The target is the bacterial divalent-cation tolerance protein CutA: MSNVTARTAIIVYMTASSDAEAKHIADALITEQLAACCNICPGIRSIYMWEGKLCDEKEVLLLIKSFEDCFDALAKKIKSLHSYKVPEIIAVPLTKGDEAYLRWMEEVVPSKP

The starting design is a 63-residue minibinder: QSLREQAEEIADKLEKQVAKLEDGDYVLNFYLIEFDSGDPSYLSAHLWRDGEFVKRIRIYLKQ

The predicted pose of the binder on its target:
């Protein structure tokens, strides 16, 4: 009996230190078919505690549309290109989406074994 | 027959066909793609050979 599952689409949130870094990473993810689309949102402000200091940094947000089955490969690729030691790479599942858009995503992103 | 039952039946047939191939280590992954809007649902079969992606087979289901 074959295992038939849902293919869960995800949005991966990632922050980069600059527009150039964001574009470099996005280009690689699209070219390697690890993501269908990357939205690059400049001008975010990140406030967090790190090593006992209150940090206030200007960053760039990427919204990466992909699938759950690609997450490990996608994260590995981001880490290989990212300037940060511990880059923010987190995901949420898509619970609903326009059929034509989801079909297009499924067409352009092969699953990973 | 439900969409899931159709998908599982087709998946079993494809597994049997691929199991006869002797020129590599084949893997099939099956995904049921369903839509609430009445748009055509389908089974997406992803075929791998020796760790390399070969093709996607899309089979539309009867509704």
């Amino acid at each position: 009996m074959s295992n038939v599952t849902a293919r869960t689409a995800i949005i991966v949130y990632m922050t980069a230190s600059s527009d150039a870094e964001a574009k470099h990473i996005a280009d690689a993810l699209i070219t390697e078919q690890l993501a269908a689309c990357c939205n690059i949102c400049p001008g975010i402000r990140s406030i967090y505690m790190w090593e006992g200091k209150l940090c206030d940094e200007k960053e760039v947000l990427l919204l990466i549309k992909s699938f759950e089955d690609c997450f490990d490969a996608l994260a590995k690729k981001i880490k290989s290109l990212h300037s940060y030691k511990v880059p923010e790479i987190i995901a949420v599942p898509l619970t609903k989406g326009d059929e034509a858009y989801l079909r297009w995503m499924e067409e352009v992103v092969p699953s990973k074994p | 027959q439900s969409l899931r039952e159709q998908a599982e039946e087709i998946a079993d047939k494809l597994e049997k066909q691929v199991a006869k191939l002797e020129d590599g280590d084949y893997v099939l992954n099956f995904y049921l793609i369903e839509f609430d809007s009445g748009d055509p649902s389908y089974l997406s079969a992803h075929l791998w050979r020796d760790g390399e992606f070969v093709k996607r087979i899309r089979i539309y289901l009867k509704q």

The site spans the target's N-terminal loop (Met1 to Arg7), a charged helical patch (Glu99 to Glu107) and its C-terminal tail (Val109 to Pro113). All structures and changes in binding here are predicted, not measured. Each step edits the incumbent, meaning the best binder so far.

## Step 1

In E15D+Y31E+F35Y, the binder's helical Glu15 grazes target Ser2, strand residue Tyr31 packs on Arg7 and Ser111, and loop residue Phe35 rests on Glu99. Would this variant be predicted to bind less well than the incumbent?

Yes, far less well, with no reliable pose. Losing Tyr31's ring may matter, but the edits cannot be separated.

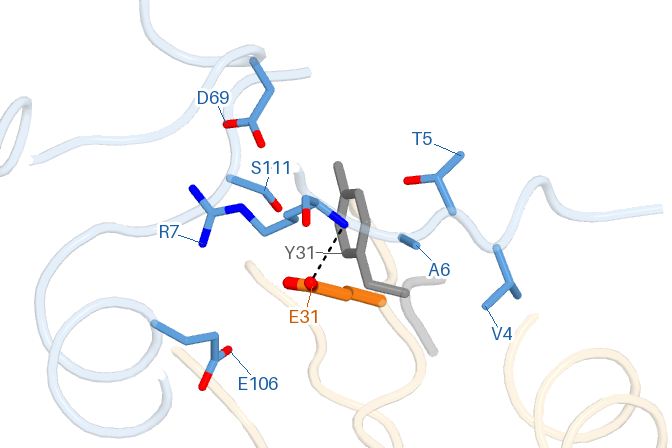
Y31E near target Thr5, Arg7 and Ser111, with the old side chain gray, the new one orange and target residues blue. Only one of the repeated predictions is pictured each time, with dashes for its possible hydrogen bonds; the text follows the consensus of the predictions, so the two can differ.

## Step 2

Y31H alone replaces that ring lying on target Arg7 and Ser111. True or false: the variant is predicted to bind less tightly.

False; it is predicted to bind more tightly and becomes the incumbent. His31 keeps the packing and adds hydrogen bonds to target Thr5, Ser111 and the Ala6 backbone. A compact ring with polar nitrogens seems to suit these hydroxyl-bearing neighbours.

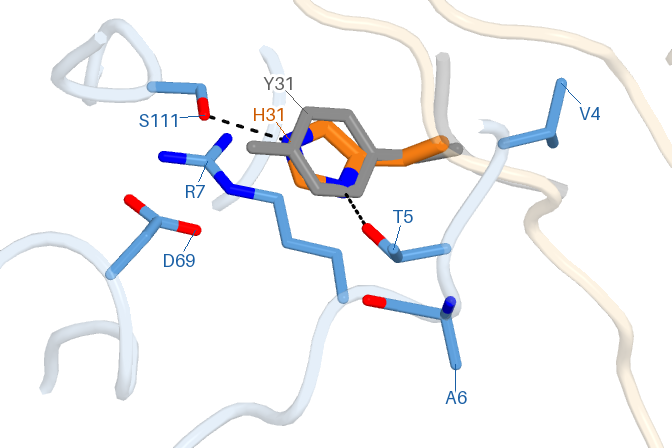
Y31H beside target Thr5, Ala6, Arg7 and Ser111.

## Step 3

R4D+I33Y changes helical Arg4, hydrogen-bonded to the target's Val4 backbone, and strand residue Ile33, which skims target Arg7 and Glu106. How does the variant fare in the prediction?

Far worse, without a dependable pose. Aspartate cannot donate arginine's hydrogen bond, and tyrosine may be too bulky; either could be responsible.

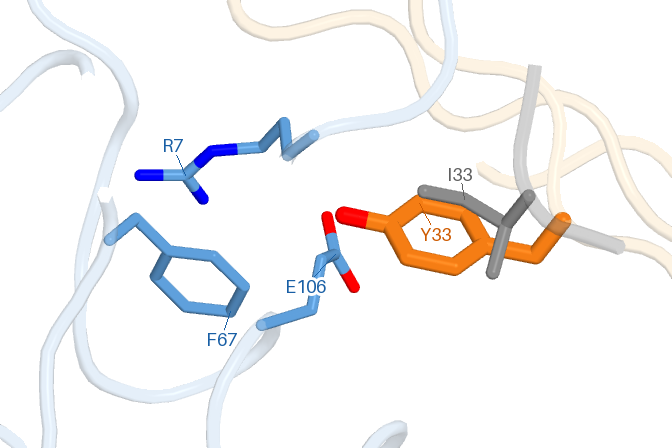
I33Y with target Arg7, Phe67 and Glu106.

## Step 4

H46A+F53I alters two strand residues. His46 hydrogen-bonds to target Glu106 and the Ser111 backbone and lies against Pro110 and Ser111; Phe53 also meets Pro110. True or false: these edits strengthen predicted binding.

False; it weakens sharply, and the docking becomes uncertain. Removing both rings probably leaves the target's tail poorly supported.

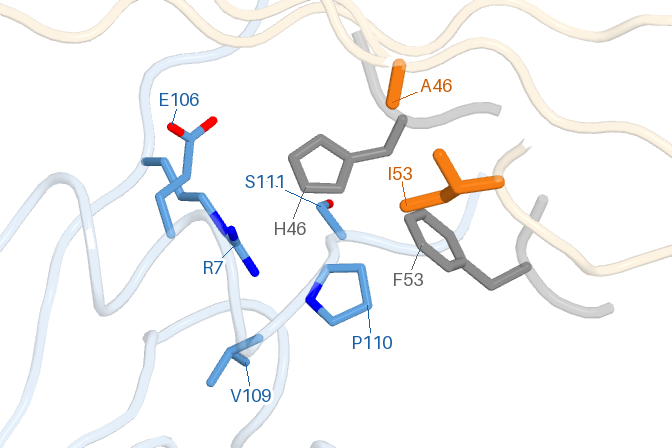
H46A+F53I around target Glu106, Pro110 and Ser111.

## Step 5

H31V+L32N replaces His31, bonded to target Thr5, Ala6 and Ser111, and Leu32, whose backbone pairs with Thr5. Would you expect the modelled hold to loosen?

Yes, greatly, and no convincing pose emerges. Valine lacks histidine's polar atoms, while asparagine may unsettle the pairing strand.

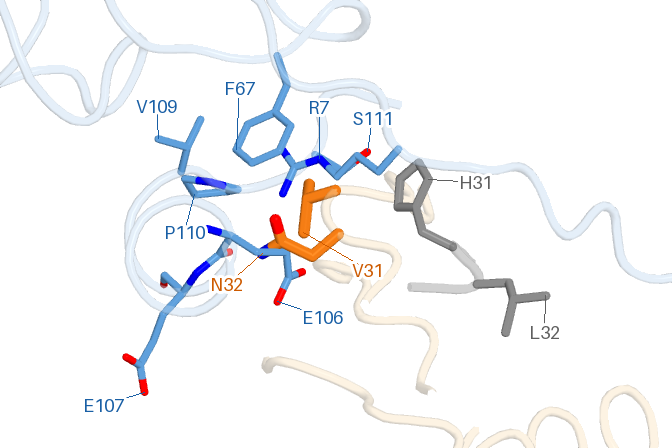
H31V+L32N laid onto the earlier design's pose, near target Arg7, Glu106 and Ser111.

## Step 6

F30W+H46T+R56H touches all three strands. Phe30 packs on target Ser2 and Val4 and pairs with Thr5, His46 bridges Glu106 and the tail, and Arg56 lies on Glu107 and salt-bridges Glu106. Would predicted binding be weaker?

Yes. Trp30 makes no lasting contact, Thr46 holds the tail but releases Glu106, and His56 only packs on Glu106. The binder's helix also loses bonds to target Ser2 and Val4, perhaps because tryptophan displaces that loop.

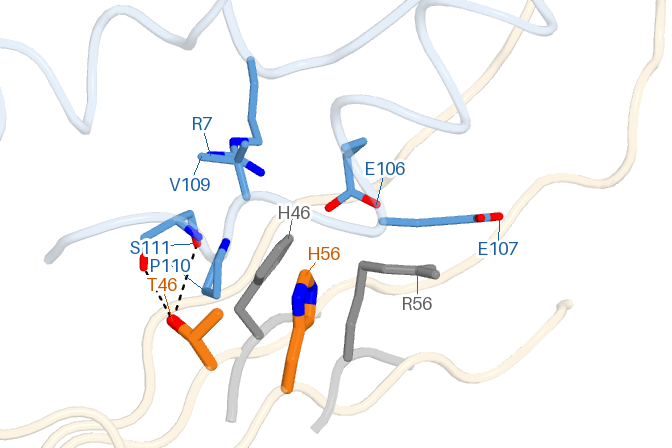
H46T+R56H facing target Glu106, Glu107, Pro110 and Ser111.

## Step 7

In A7M+D39Y+S44R, the binder's helical Ala7 brushes target Val4, loop residue Asp39 lies against Glu99, and strand residue Ser44 hydrogen-bonds to Glu106. True or false: the modelled variant binds less tightly.

True, by a wide margin, with no trustworthy pose. Every replacement is larger, so crowding is plausible, even though arginine complements Glu106 in charge.

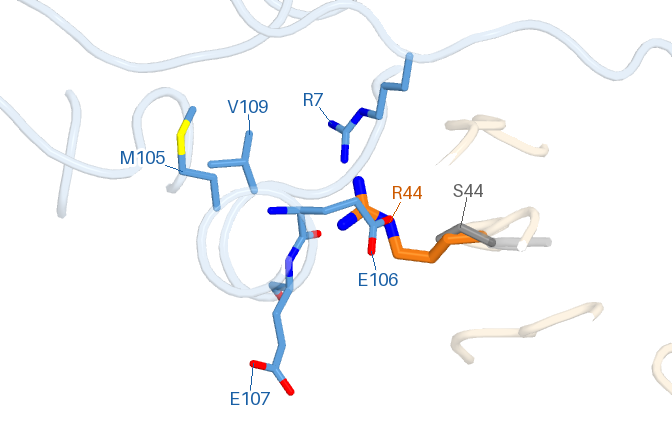
S44R laid onto the earlier design's pose, near target Arg7, Met105 and Glu106.

## Step 8

I33V trims a strand residue that only skims target Arg7 and Glu106. How does its predicted binding compare?

It is worse. Val33 has no persistent target contact, and binder His31 loses its bond to Ala6. Other contacts appear, however, so the cause is unclear.

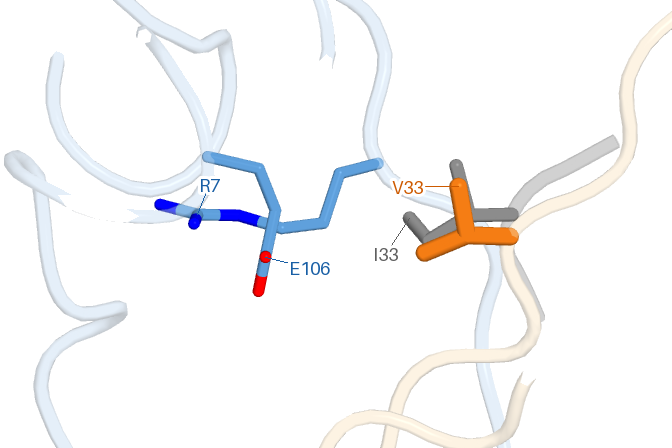
I33V near target Arg7 and Glu106.

## Step 9

R4Q+F53Y changes Arg4, bonded to the target's Val4 backbone, and Phe53, which rests on Pro110. True or false: predicted binding strengthens.

True, and both edits are carried forward. Glutamine still supplies the hydrogen bond, and tyrosine still covers the proline. The gain may come from elsewhere: binder Asn29, Ile33 and Ser37 add contacts with target Ser111, Glu106 and Glu99, respectively.

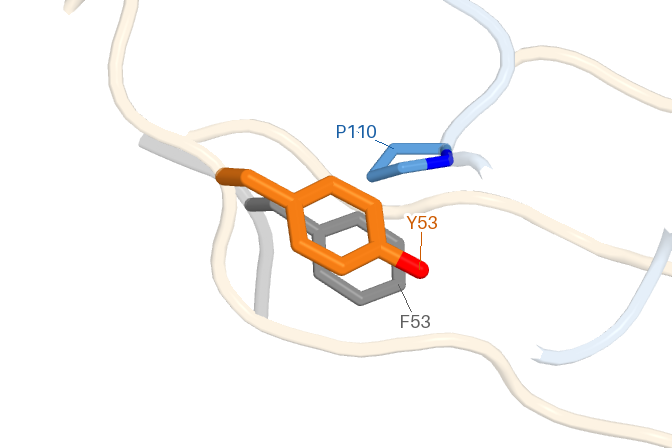
F53Y beside target Pro110.

## Step 10

E15T+D39E replaces Glu15, at the fringe of target Ser2, and Asp39, which sits against Glu99 and now salt-bridges Arg103. Would you expect a looser hold in the model?

No, it tightens, giving a new incumbent. Thr15 hydrogen-bonds to Ser2. Glu39 keeps the salt bridge, packs on Glu99 and Ala100, and bonds to Glu99 through its backbone. Both the hydroxyl and the longer acid may help.

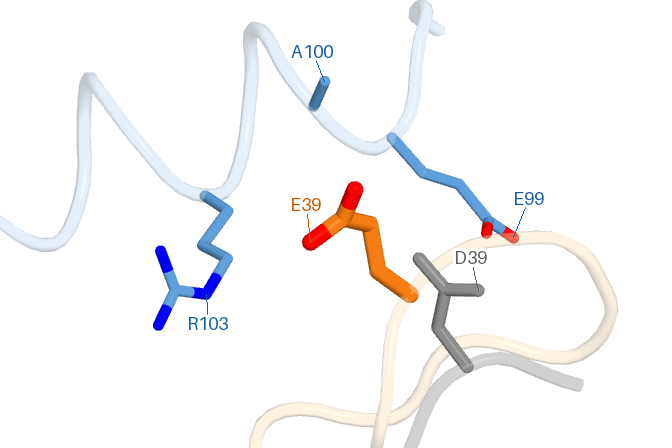
D39E with target Glu99, Ala100 and Arg103.

## Step 11

F30P+E39A+Y60F edits Phe30, against target Ser2, Val4 and Thr5; Glu39, against Glu99, Ala100 and Arg103; and strand residue Tyr60, hydrogen-bonded to Arg103. Would the variant be predicted to bind less well?

Yes. Pro30 retains Val4 and Thr5 but loses Ser2. Ala39 touches only Glu99, and Phe60 hardly reaches Arg103. Giving up both polar links to that arginine probably contributes.

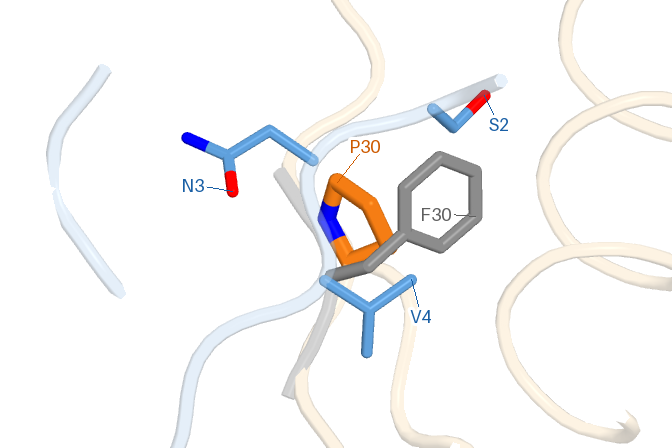
F30P beside target Ser2, Asn3 and Val4.

## Step 12

G38R+H46F changes loop residue Gly38, whose backbone bonds to target Glu99, and His46, bonded to Glu106 and Ser111. True or false: computed binding becomes less tight.

False; it is roughly equal, and the incumbent stays. Arg38 preserves the backbone bond. Phe46 forfeits histidine's hydrogen bonds but packs on target Arg7, Pro110 and Ser111, suggesting that ring packing can compensate.

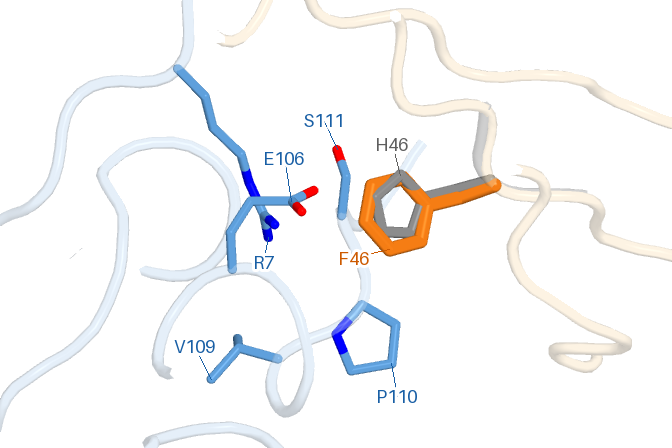
H46F among target Arg7, Glu106, Pro110 and Ser111.

## Step 13

T15R+S37D replaces Thr15, hydrogen-bonded to target Ser2, and loop residue Ser37, whose backbone bonds to Glu99. How does this variant fare in the model?

Far worse. Arg15 merely grazes target Asn3, and binder Ala11 and Asp12 lose their bonds to Ser2. Asp37 salt-bridges Arg103 but sits near the like-charged Glu99. A disturbed N-terminal grip and repulsion could both contribute.

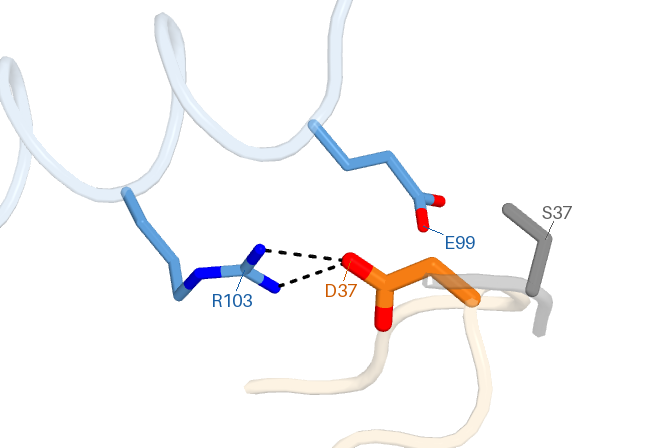
S37D near target Glu99 and Arg103.

## Step 14

V27E+I33N+R56I changes three strand residues. Val27 brushes target Pro113, Ile33 packs on Glu106, and Arg56 salt-bridges Glu106 and bonds to the Glu106 and Glu107 backbones. True or false: the edits strengthen predicted binding.

True, and all three are kept. Glu27 packs on Pro113, Asn33 only skims Glu106, and Ile56 packs on Glu106, as binder His46 now does. The salt bridge is apparently dispensable here, though the contacts do not fully explain the gain.

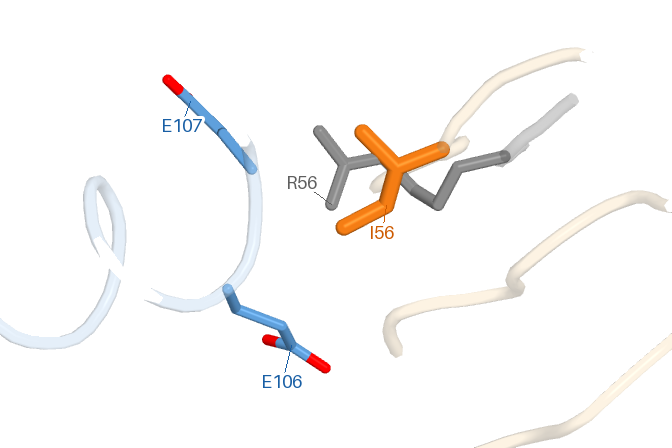
R56I against target Glu106 and Glu107.

## Step 15

L28M swaps a strand residue that scarcely reaches target Pro113. Would you expect the predicted hold to loosen?

No, it is essentially unchanged, and the edit is not kept. Met28 is just as marginal, which probably explains why another hydrophobic side chain makes little difference.

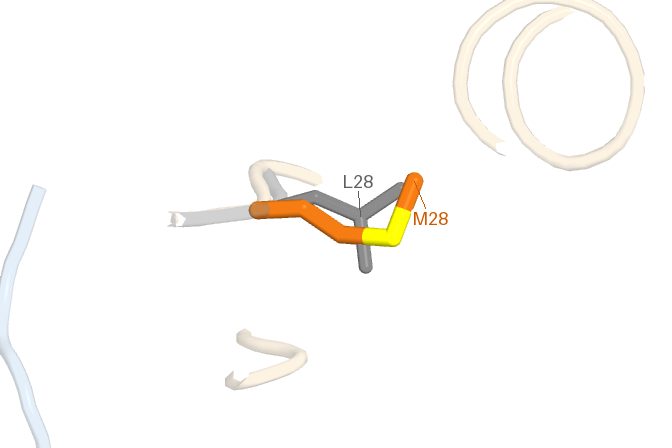
L28M, with no target residue close enough to be drawn.

## Step 16

Q4E+H31T replaces Gln4, bonded to the target's Val4 backbone, and His31, which bonds to Thr5 and Ser111 and lies on Arg7. Would the modelled variant bind less well?

Yes, much less well. Glu4, lacking glutamine's hydrogen-bond donor, loses steady contact. Thr31 packs on target Ala6 and Arg7 but makes none of histidine's bonds, perhaps being too short. Either loss could matter.

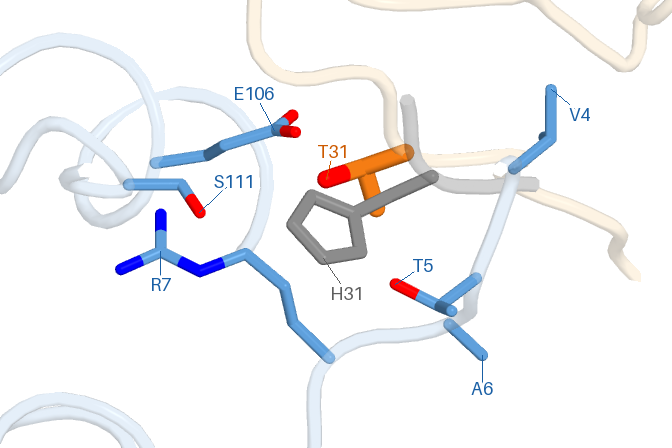
H31T near target Thr5, Ala6, Arg7 and Ser111.

## Step 17

L43F enlarges a strand residue that packs on target Val4. True or false: predicted binding is less tight.

True, markedly so. Phe43 hardly meets Val4, and binder His31 loses a hydrogen bond to Thr5. The rigid ring probably fits this space poorly and shifts the target's loop.

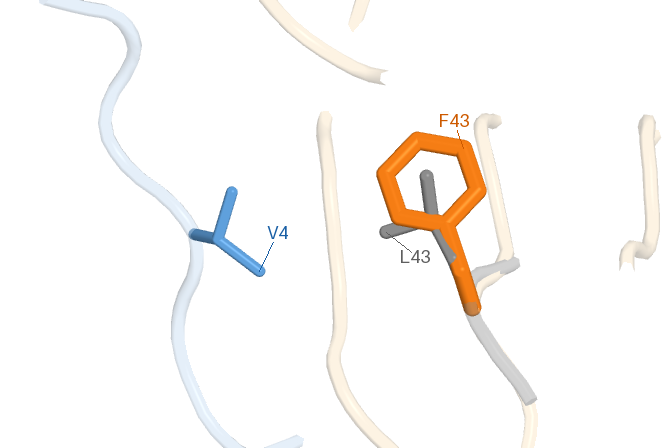
L43F beside target Val4.

## Step 18

In D12F+N29W+E39K, helical Asp12 hydrogen-bonds to target Ser2, strand residue Asn29 bonds to Ser111 and Lys112 and touches Pro113, and Glu39 lies against Glu99. How does predicted binding compare?

It is far worse. Phe12 and Trp29 only pack, on target Met1 and Pro113 respectively, while Lys39 scarcely reaches Glu99 despite its opposite charge. Shedding hydrogen bonds at both target termini is a likely cause.

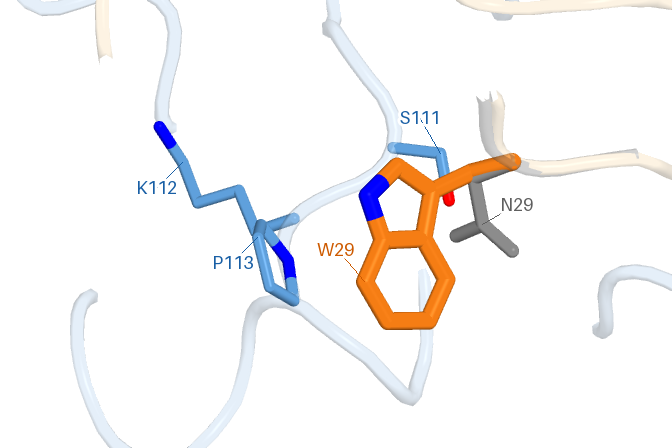
N29W with target Ser111, Lys112 and Pro113.

## Step 19

Y42F+Y60Q edits two strand tyrosines that now only graze the target: Tyr42 at Glu99, Arg103 and Glu106, and Tyr60 at Arg103. True or false: computed binding strengthens.

False; it weakens, and the incumbent stays. Phe42 packs on Arg103, while Gln60 has no lasting contact. These small changes do not readily explain the decline.

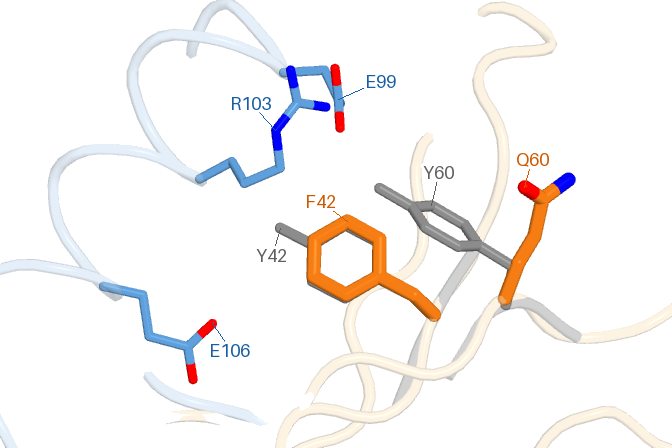
Y42F+Y60Q near target Glu99, Arg103 and Glu106.

## What does this target want from a binder?

The best design comes from step 14 and carries R4Q+E15T+V27E+Y31H+I33N+D39E+F53Y+R56I. It is predicted to bind far better than the start, with a confidently modelled interface.

Its sequence is: QSLQEQAEEIADKLTKQVAKLEDGDYELNFHLNEFDSGEPSYLSAHLWRDGEYVKIIRIYLKQ

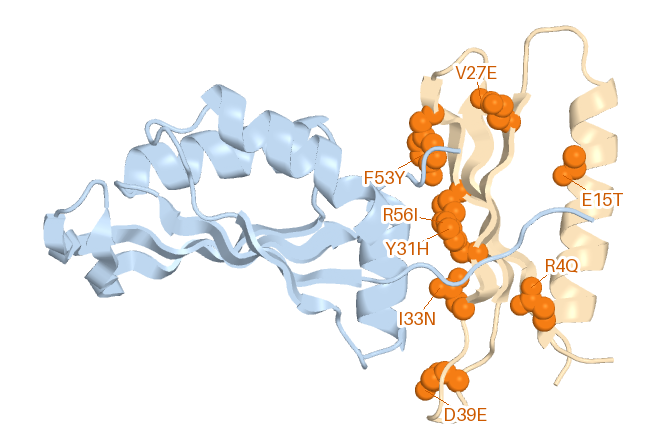
The final complex, with the target pale blue, the binder pale orange and side chains that differ from the start as orange spheres.

At the target's N-terminal loop, the predictions favor backbone pairing with Thr5 through binder Phe30 and Leu32, packing on Val4 from Phe30 and Leu43, and hydrogen bonds from Gln4, Asp12 and Thr15. Histidine at binder position 31, linking this loop to the tail, is the one improvement tested alone.

Along the tail, they favor binder Asn29 for hydrogen bonds and rings at 46, 48 and 53 around target Pro110 to Pro113. On the target's helical patch, the favored design uses Phe35 and Glu39 against Glu99, Ser44 and Ile56 against Glu106, and Arg58 to salt-bridge Glu107.

They disfavor phenylalanine at binder position 43 and valine at 33. With less certainty, since those edits came in groups, they also disfavor acids at 4, ringless side chains at 31 and 46, and bulky replacements for polar residues at 12, 15, 29 and 44. Adding an opposite charge does not by itself secure a better predicted fit.